Antibody mutations at a charged helical site on sturgeon-group S100-A1-like protein

The site on protein S100-A1-like from Acipenseroidei poses a problem of mixed chemistry. Acidic side chains and arginines lie close together on its helices and an adjoining loop, with hydrophobic groups among them, so a binder faces both signs of charge and a nonpolar surface within a small area. All structures and outcomes described here are computed, and none rests on a binding measurement.

Target sequence: MSQLELVLGSVIDLFRMYAELEGDRTKLSRGELQRLLQTELTGPLGKDVGPSFVDELLHMLDTNQDGEVDLKEFGGLIGIMAMGYSGKGKGGRTHTH

Starting antibody Fv: VH: QVQLQQSGADLVRPGASVKLSCTASGFDITDYYMHWVKQRPEQGLEWIGRIDPDIGSTKYAPKFQDKATLTADTSSNTAYLQLSSLTSEDTAVYYCGRRGKDDSWGQGTTLTVSS VL: DIVMTQSQKLMSTSVGDRVSITCKASQIVLDIVAWYQQKPGQSPKPLIYLASKRHTGVPDRFTGSGSGTDFTLTINNVQSDDLADYFCLQYFYFPYTFGAGTKLELK

This is the structural model for those sequences.
């Protein structure tokens, strides 16, 4: 199994284990997303997980504002979070040049 | 109607391997995590692990990492638990289950390991 | 591993009573706790998920409460059919872990 396949499987597994908590493993509710972030973020980012942080992420990902995230939108979240964790994407909220 | 039908009771010798089956009806196992649980009278319920039959991903409790192997055959809608290097400590009832809003458990398989 | 402690192994009660079965987690598990009922010779029957939500078909006399580390299953108006073992489960962190169980018996 390639490293890319391992990453894809991990993303799907992460999504599904939280999405199923309220019974529909195809969609993350707002509460399931909050549980995911509280559980899976270690270090400083995990301390900031609260209602307003979750609401900001949902706003960025879910244009209809129904409070649910599908697997495609979750993939986008992973990209956003990876940039934030990297430090090189931190603070780069806009084009600078 | 959701149902999980497990294989029948089994009597095996120490050192052998066994493969227990769990066949689902009323739902597609690729839509759920399938879980396995061991129960002994003195040790209660122990979670062995889970499989996502859709992508083949597995998680195991550390105690079972070198004992158990979870597989699934999606064409037969069946999950499997393989136990290796059997000892008397493996004598137990083994349950398969689907977790979620509407949990379902199989009837259990009694495994006896005896010389 | 997270230890789920059910401090009472055996509880005796009477029909019509209210009984509370407790479960304490060794660390925070949010509300990601389930409760199961098991009668002799049967597989576990799901009662509660997410600490307080009843599974389909579970009578409303079964209620779950708690979050963080302290969880309670309350049975109001105990019936003779409620004679069983009751287990909590945390499914927040791997490995998932069960409490040792509380046996409810009628006087």
């Amino acid at each position: 199994m390639s490293q890319l396949e391992l990453v894809l499987g991990s993303v799907i597994d992460l999504f599904r284990m939280y999405a199923e908590l309220e019974g529909d493993r195809t969609k993350l509710s707002r509460g399931e997303l909050q549980r995911l972030l509280q559980t899976e973020l270690t270090g400083p980012l995990g301390k900031d997980v609260g209602p307003s942080f979750v609401d900001e992420l949902l706003h960025m990902l879910d244009t209809n504002q129904d409070g649910e995230v599908d697997l495609k939108e979750f993939g986008g979240l992973i990209g956003i979070m990876a940039m934030g964790y990297s430090g090189k994407g931190k603070g780069g909220r806009t084009h600078t040049h | 109607q959701v149902q999980l039908q497990q294989s029948g009771a089994d009597l095996v010798r120490p050192g052998a391997s066994v493969k227990l089956s769990c066949t689902a009806s009323g739902f597609d196992i690729t839509d759920y995590y399938m879980h396995w649980v061991k129960q002994r009278p003195e040790q209660g319920l122990e979670w062995i692990g889970r499989i996502d039959p859709d992508i083949g991903s597995t998680k195991y409790a550390p105690k079972f990492q070198d004992k158990a192997t979870l597989t699934a055959d999606t064409s037969s809608n069946t999950a499997y638990l393989q136990l290796s290097s059997l000892t008397s400590e493996d004598t137990a009832v083994y349950y398969c289950g689907r977790r979620g809003k509407d949990d379902s458990w199989g009837q259990g398989t009694t495994l006896t390991v005896s010389s | 591993d997270i230890v789920m402690t059910q401090s009472q192994k055996l509880m005796s009660t009477s029909v019509g009573d209210r009984v509370s079965i407790t479960c304490k987690a060794s660390q925070i598990v949010l509300d990601i706790v389930a409760w199961y009922q098991q009668k002799p010779g049967q597989s576990p029957k799901p009662l509660i998920y997410l600490a307080s939500k009843r599974h389909t078909g579970v009578p409303d006399r079964f209620t779950g409460s708690g979050s963080g580390t302290d969880f309670t299953l309350t049975i109001n108006n105990v019936q003779s059919d409620d004679l069983a073992d009751y287990f909590c489960l945390q499914y927040f962190y791997f490995p998932y872990t069960f409490g040792a169980g509380t046996k409810l018996e009628l006087k």

Numbering is sequential along each chain, and antibody residues are labelled heavy or light. In the starting model, the heavy chain meets target I12, D13, R16, E20 and R25, while the light chain covers target M17, L21, E22, R35 and T39. Each trial modifies the running best, initially the starting design, and is compared with it.

Trial 1, heavy D31Y/Y33W, scores far below the running best. Beforehand, the heavy D31 backbone hydrogen-bonds to target R25, and heavy Y33 hydrogen-bonds to both the side chain and backbone of target D13 while lying against target R16 and E20. The variant cannot be placed reliably. Tryptophan is larger and lacks the hydroxyl, which may matter, but the two mutations' effects cannot be separated.

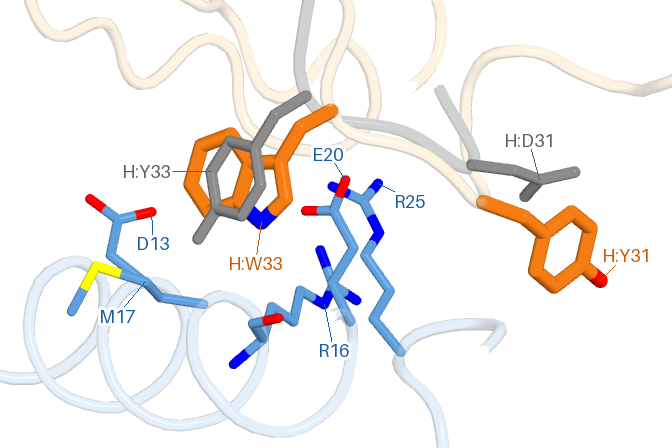
Heavy D31Y/Y33W with target D13, R16, M17, E20 and R25; in close-ups, old side chains are gray, new ones orange and target residues blue. Dashes in these pictures mark polar contacts in a single prediction; the description keeps to bonds found in a majority of the models.

Trial 2 combines heavy Y33E with light D31E, and predicted affinity falls steeply. Light D31 originally forms a salt bridge with target R35, and glutamate keeps that charge on a longer arm. At heavy 33, an acid replaces a ring between target D13 and E20. Repulsion is plausible, although the new geometry is too uncertain to show it.

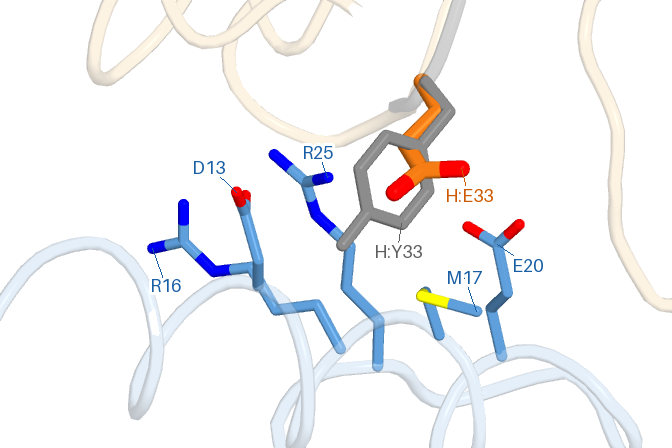
Heavy Y33E with target D13, R16, M17, E20 and R25.

In trial 3, heavy Y33K with light Y91F is expected to be a much weaker binder. Light Y91 rests on target L21, and phenylalanine retains its ring. Lysine at heavy 33 might seem suited to the nearby target acids, yet no dependable binding mode emerges, suggesting that charge does not substitute for tyrosine's shape and hydrogen bonds.

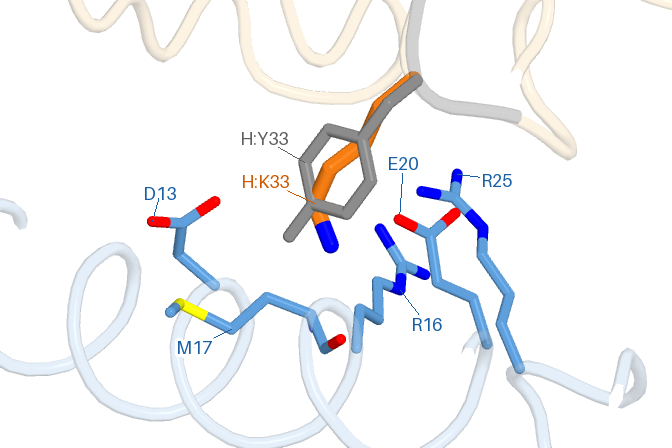
Heavy Y33K, laid onto the earlier design's pose, with target D13, R16, M17, E20 and R25.

Trial 4, heavy Y32R/D52Q with light Y93F, is predicted to weaken binding greatly. Heavy Y32 only grazes target R25 and light Y93 leans on target T39, whereas heavy D52 forms salt bridges with both target R16 and R25. The variant's contacts are unresolved, but removing an acid and adding a base near these arginines probably spoils the charge match.

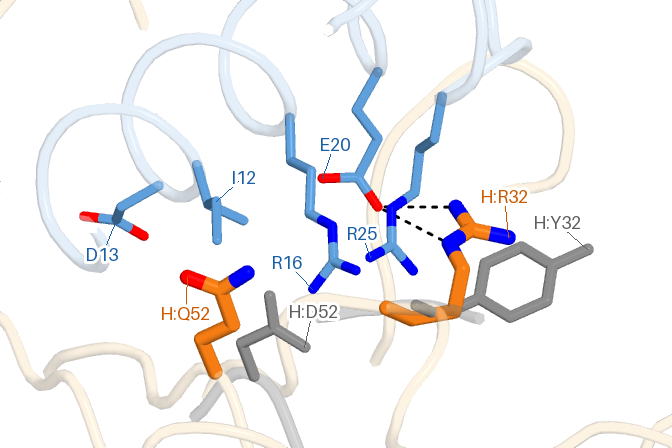
Heavy Y32R/D52Q with target I12, D13, R16, E20 and R25.

Trial 5 introduces light L50F/F94W and scores far below the running best. Light L50 fits against target L21, E22 and R35, and light F94 against target M17. Both replacements are hydrophobic but bulkier, so crowding is a possible cause, though the model offers no trustworthy arrangement in which to check it.

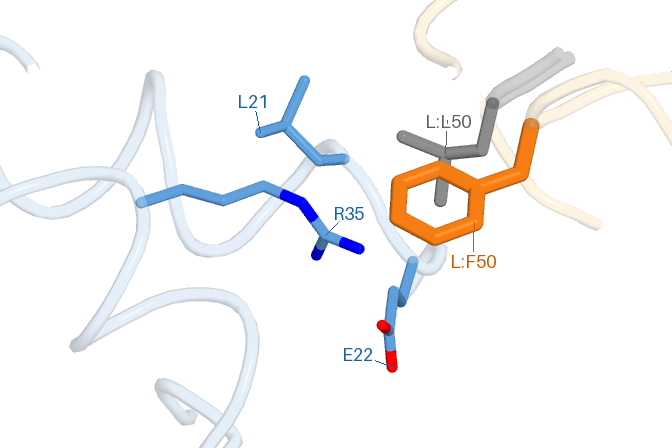
Light L50F with target L21, E22 and R35.

With heavy D52Y and light I32W/L50E in trial 6, predicted affinity falls sharply. The acid that pairs with target R16 and R25 is gone, and the two aliphatic residues covering target L21 and R35 become a large ring and a charge. The complex is poorly defined, and any of the three mutations could be responsible.

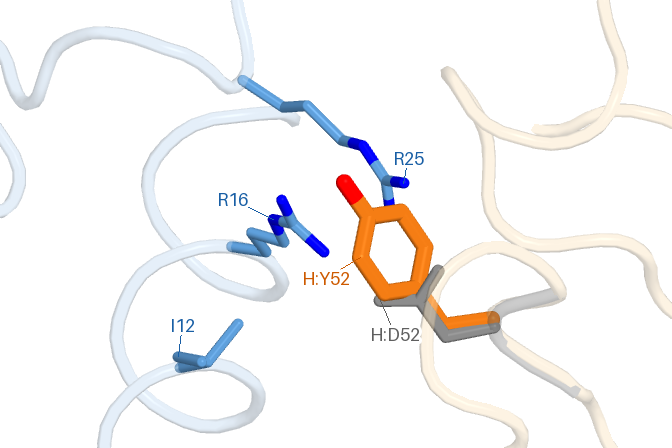
Heavy D52Y, laid onto the earlier design's pose, with target I12, R16 and R25.

Trial 7 pairs heavy G100R with light F94N and is expected to hurt binding. Heavy G100 in CDR-H3 hardly reaches target E20, while the arginine lies against target G23 and hydrogen-bonds to its backbone. Light N94, however, gives up the packing on target M17. The new polar contact apparently fails to repay the lost hydrophobic one.

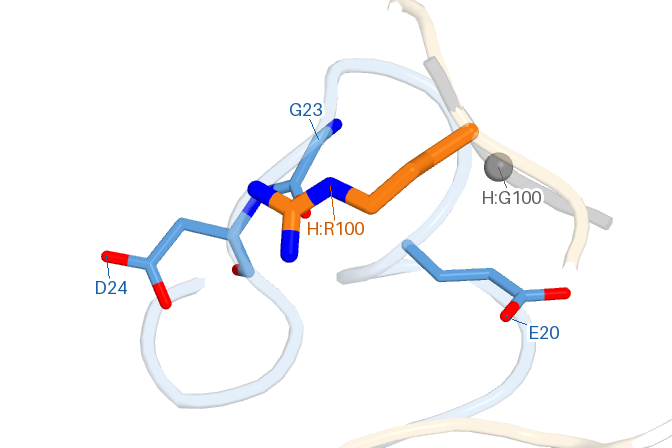
Heavy G100R with target E20, G23 and D24.

Trial 8, heavy D52W/R99L, is expected to give a far weaker binder. Heavy R99 has only marginal contact with target E20, so replacing the doubly salt-bridged heavy D52 with a neutral, bulky ring seems the likelier cause. Where the new side chains sit remains uncertain.

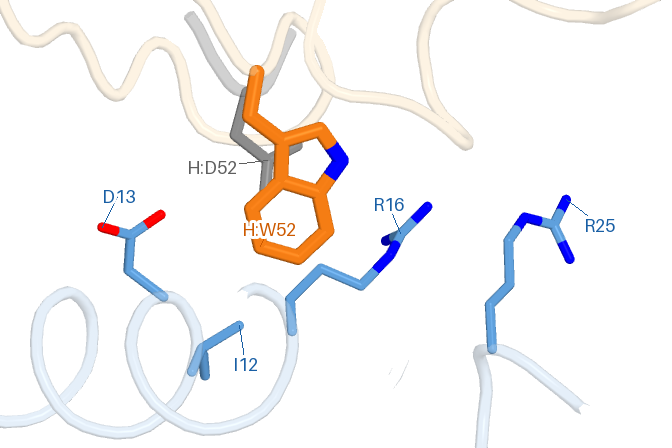
Heavy D52W with target I12, D13, R16 and R25.

In trial 9, heavy Y32W/R50N scores below the running best. Tryptophan skims target R25 just as tyrosine does, and asparagine loses the faint contacts of heavy R50 with target D13 and M17. Nearby, target D13 gains a salt bridge to heavy K59 but loses its hydrogen bond to heavy S57, and heavy K101 settles against target G23. These mixed changes do not clearly explain the decline.

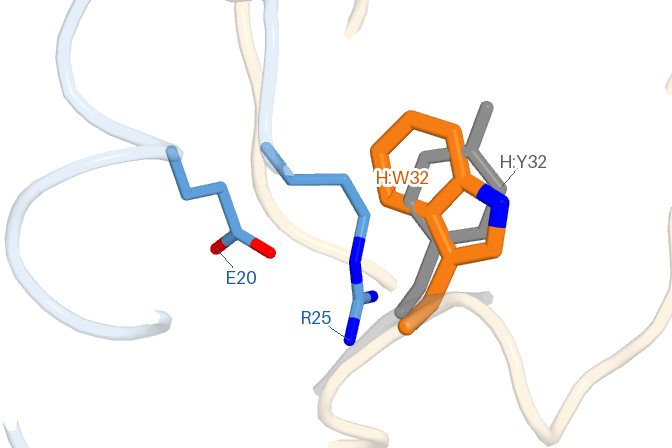
Heavy Y32W with target E20 and R25.

Trial 10, heavy Y33L with light Y49W, is predicted to weaken binding severely. Light Y49 is a framework residue at the fringe of target L21. Leucine at heavy 33 supplies neither a flat ring for target R16 and E20 nor a hydroxyl for target D13, which may be why the antibody finds no well-defined position.

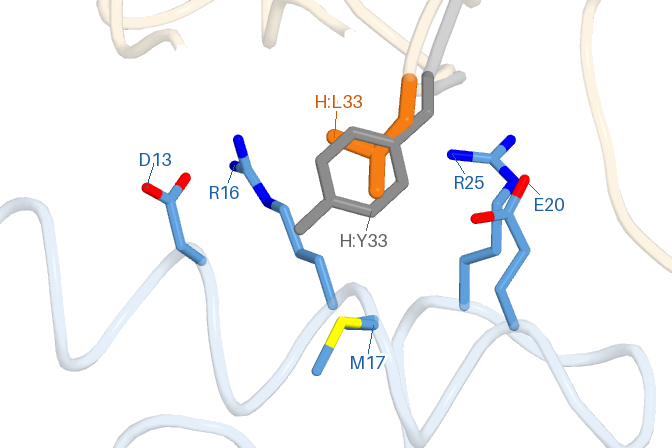
Heavy Y33L with target D13, R16, M17, E20 and R25.

Trial 11 joins heavy D52E to light F94W, and predicted affinity falls a long way. Both mutations preserve chemical class, yet the docking becomes unreliable. An extra methylene may misplace the carboxylate between target R16 and R25, the larger ring may fit poorly against target M17, or both may apply.

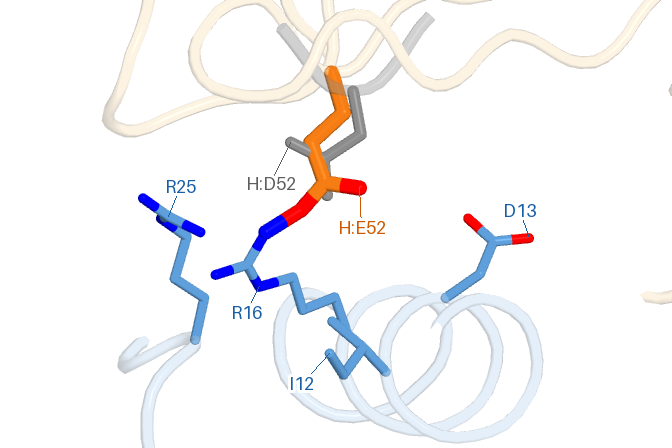
Heavy D52E with target I12, D13, R16 and R25.

Trial 12 combines heavy Y32H with light Y93K and scores above the running best. Histidine, like tyrosine, only brushes target R25. Light K93 loses the tyrosine's packing on target T39 and finds no lasting partner. The contacts therefore do not explain the gain, though they suggest that the ring at light 93 is dispensable. Both mutations are carried forward, the first to be kept.

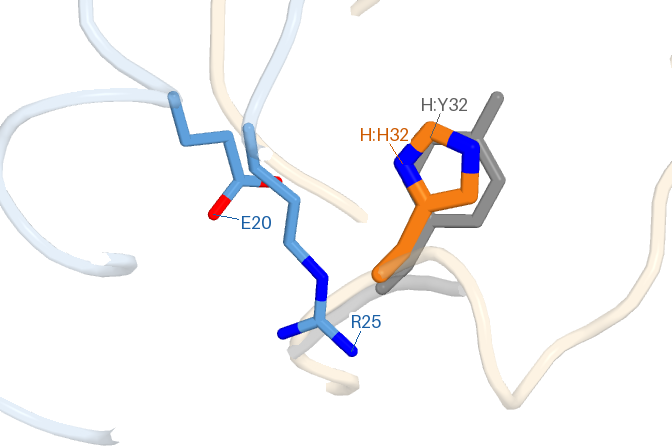
Heavy Y32H with target E20 and R25.

In trial 13, heavy D52W with light L50Y is expected to hurt binding badly. Large aromatics replace the acid serving target R16 and R25 and the leucine lying among target L21, E22 and R35. No credible placement results. Lost charge pairing and crowding are both reasonable inferences, in line with earlier trials at these positions.

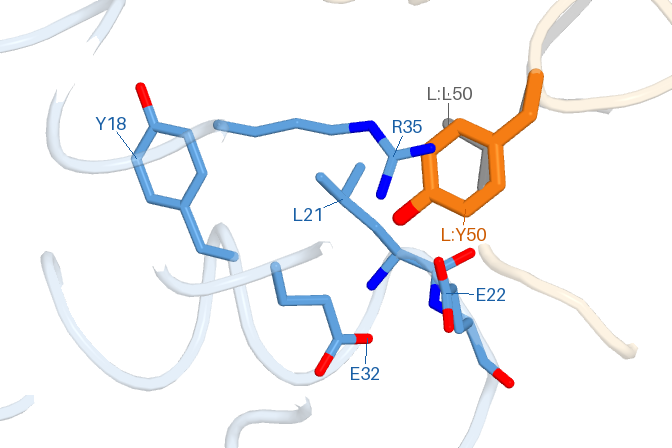
Light L50Y, laid onto the earlier design's pose, with target Y18, L21, E22, E32 and R35.

Trial 14, heavy Y33F with light D31N/F94V, is expected to give a weaker binder. Heavy F33 keeps the packing on target R16, M17 and E20 but loses the hydrogen bonds to target D13. Light N31 cannot form the salt bridge to target R35, which also slips away from light I32 and L50, and light V94 no longer holds target M17. Alone among the heavy 33 variants, this one retains a defined pose, hinting that the six-membered ring helps seat the antibody. The cost of losing the hydroxyl is not isolated.

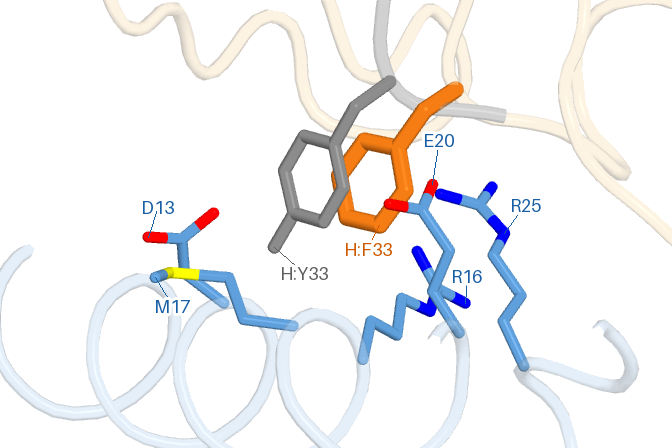
Heavy Y33F with target D13, R16, M17, E20 and R25.

With heavy D31S/R99E and light L30I in trial 15, predicted affinity falls. Heavy S31 preserves the backbone hydrogen bond to target R25. Heavy E99 now presses against target E20, bringing like charges together, while light I30 exchanges leucine's packing on target R35 for glancing contact with target Q38 and T39. Either the repulsion or the lost packing could account for the result.

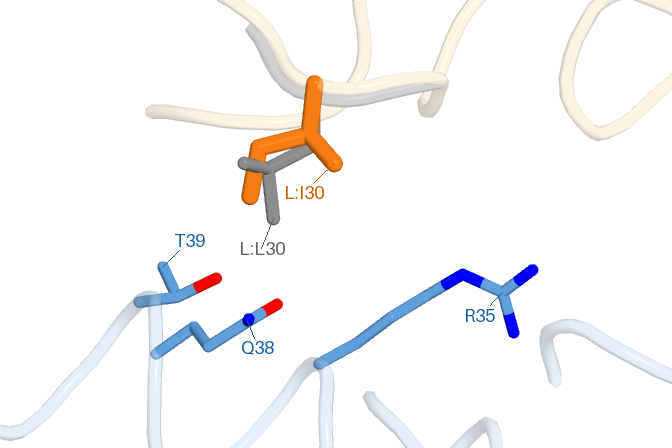
Light L30I with target R35, Q38 and T39.

Trial 16, heavy R50S with light L50A/Y91T, is predicted to weaken binding. In the running best, heavy R50 forms a salt bridge with target D13, which serine loses. Light A50 and T91 both leave target L21, and the alanine retains only a trace of contact with target R35. Heavy K59 takes over the bridge to target D13, and heavy K101 gains a backbone-to-backbone hydrogen bond with target L21, but these seem insufficient to offset three shortened side chains.

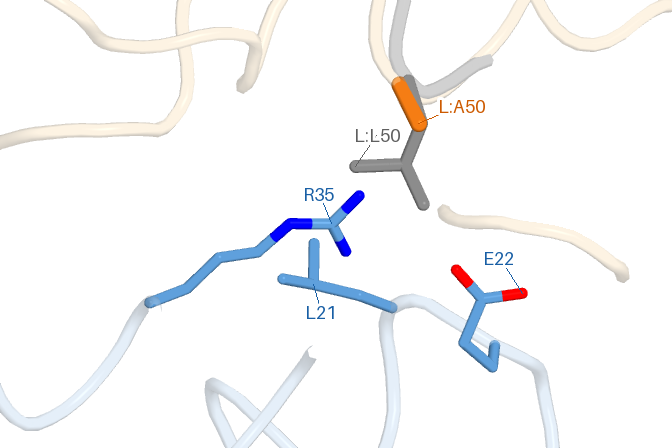
Light L50A with target L21, E22 and R35.

Trial 17 combines heavy D31R/H32Y with light F92V, and predicted affinity rises. Heavy R31 keeps the hydrogen bond to target R25 despite the charge reversal, as a backbone contact allows. The restored heavy Y32 stays at the edge of target R25, and light V92 rests on target T39 as phenylalanine does. With the contacts essentially unchanged, the source of the gain is unclear. All three mutations are kept.

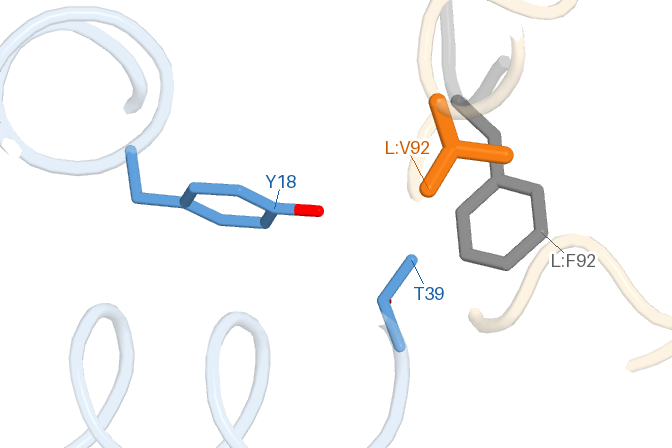
Light F92V with target Y18 and T39.

The design from trial 17 is the overall best. It differs from the start by heavy D31R and light F92V/Y93K, since heavy 32 has returned to tyrosine. It scores far above the starting design, and its interface is modelled with confidence.

Final antibody Fv: VH: QVQLQQSGADLVRPGASVKLSCTASGFDITRYYMHWVKQRPEQGLEWIGRIDPDIGSTKYAPKFQDKATLTADTSSNTAYLQLSSLTSEDTAVYYCGRRGKDDSWGQGTTLTVSS VL: DIVMTQSQKLMSTSVGDRVSITCKASQIVLDIVAWYQQKPGQSPKPLIYLASKRHTGVPDRFTGSGSGTDFTLTINNVQSDDLADYFCLQYVKFPYTFGAGTKLELK

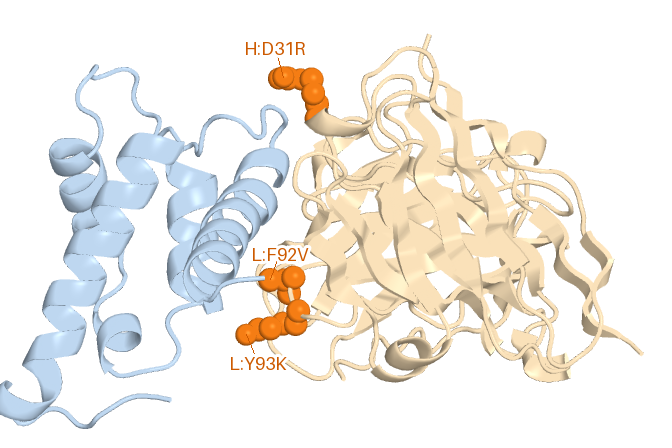
The whole final complex, with the target pale blue, the binder pale orange and side chains that differ from the start as orange spheres.

Because every trial changes several residues, the preferences at single positions are inferences. On the heavy chain, the predictions favor tyrosine at 33, with its ring across target R16, M17 and E20 and its hydroxyl at target D13. They favor aspartate at heavy 52, bridging target R16 and R25, and arginine at heavy 50, opposite target D13. Heavy T30, D54, I55 and K101 add contacts with target R25, R16, I12 and the E22–G23 stretch, respectively, but are never varied.

On the light chain, the predictions favor aspartate at 31 for target R35, supported by the medium-sized aliphatic residues light L30, I32 and L50. The latter two join light Y91 over target L21, and phenylalanine suits light 94 against target M17. Room for change appears at heavy 31, which binds through its backbone, and at light 92 and 93, where valine and lysine can replace aromatics. The predictions disfavor replacing heavy Y33 or D52, even with close relatives, enlarging or shrinking light L50 and F94, and placing an acid beside target E20.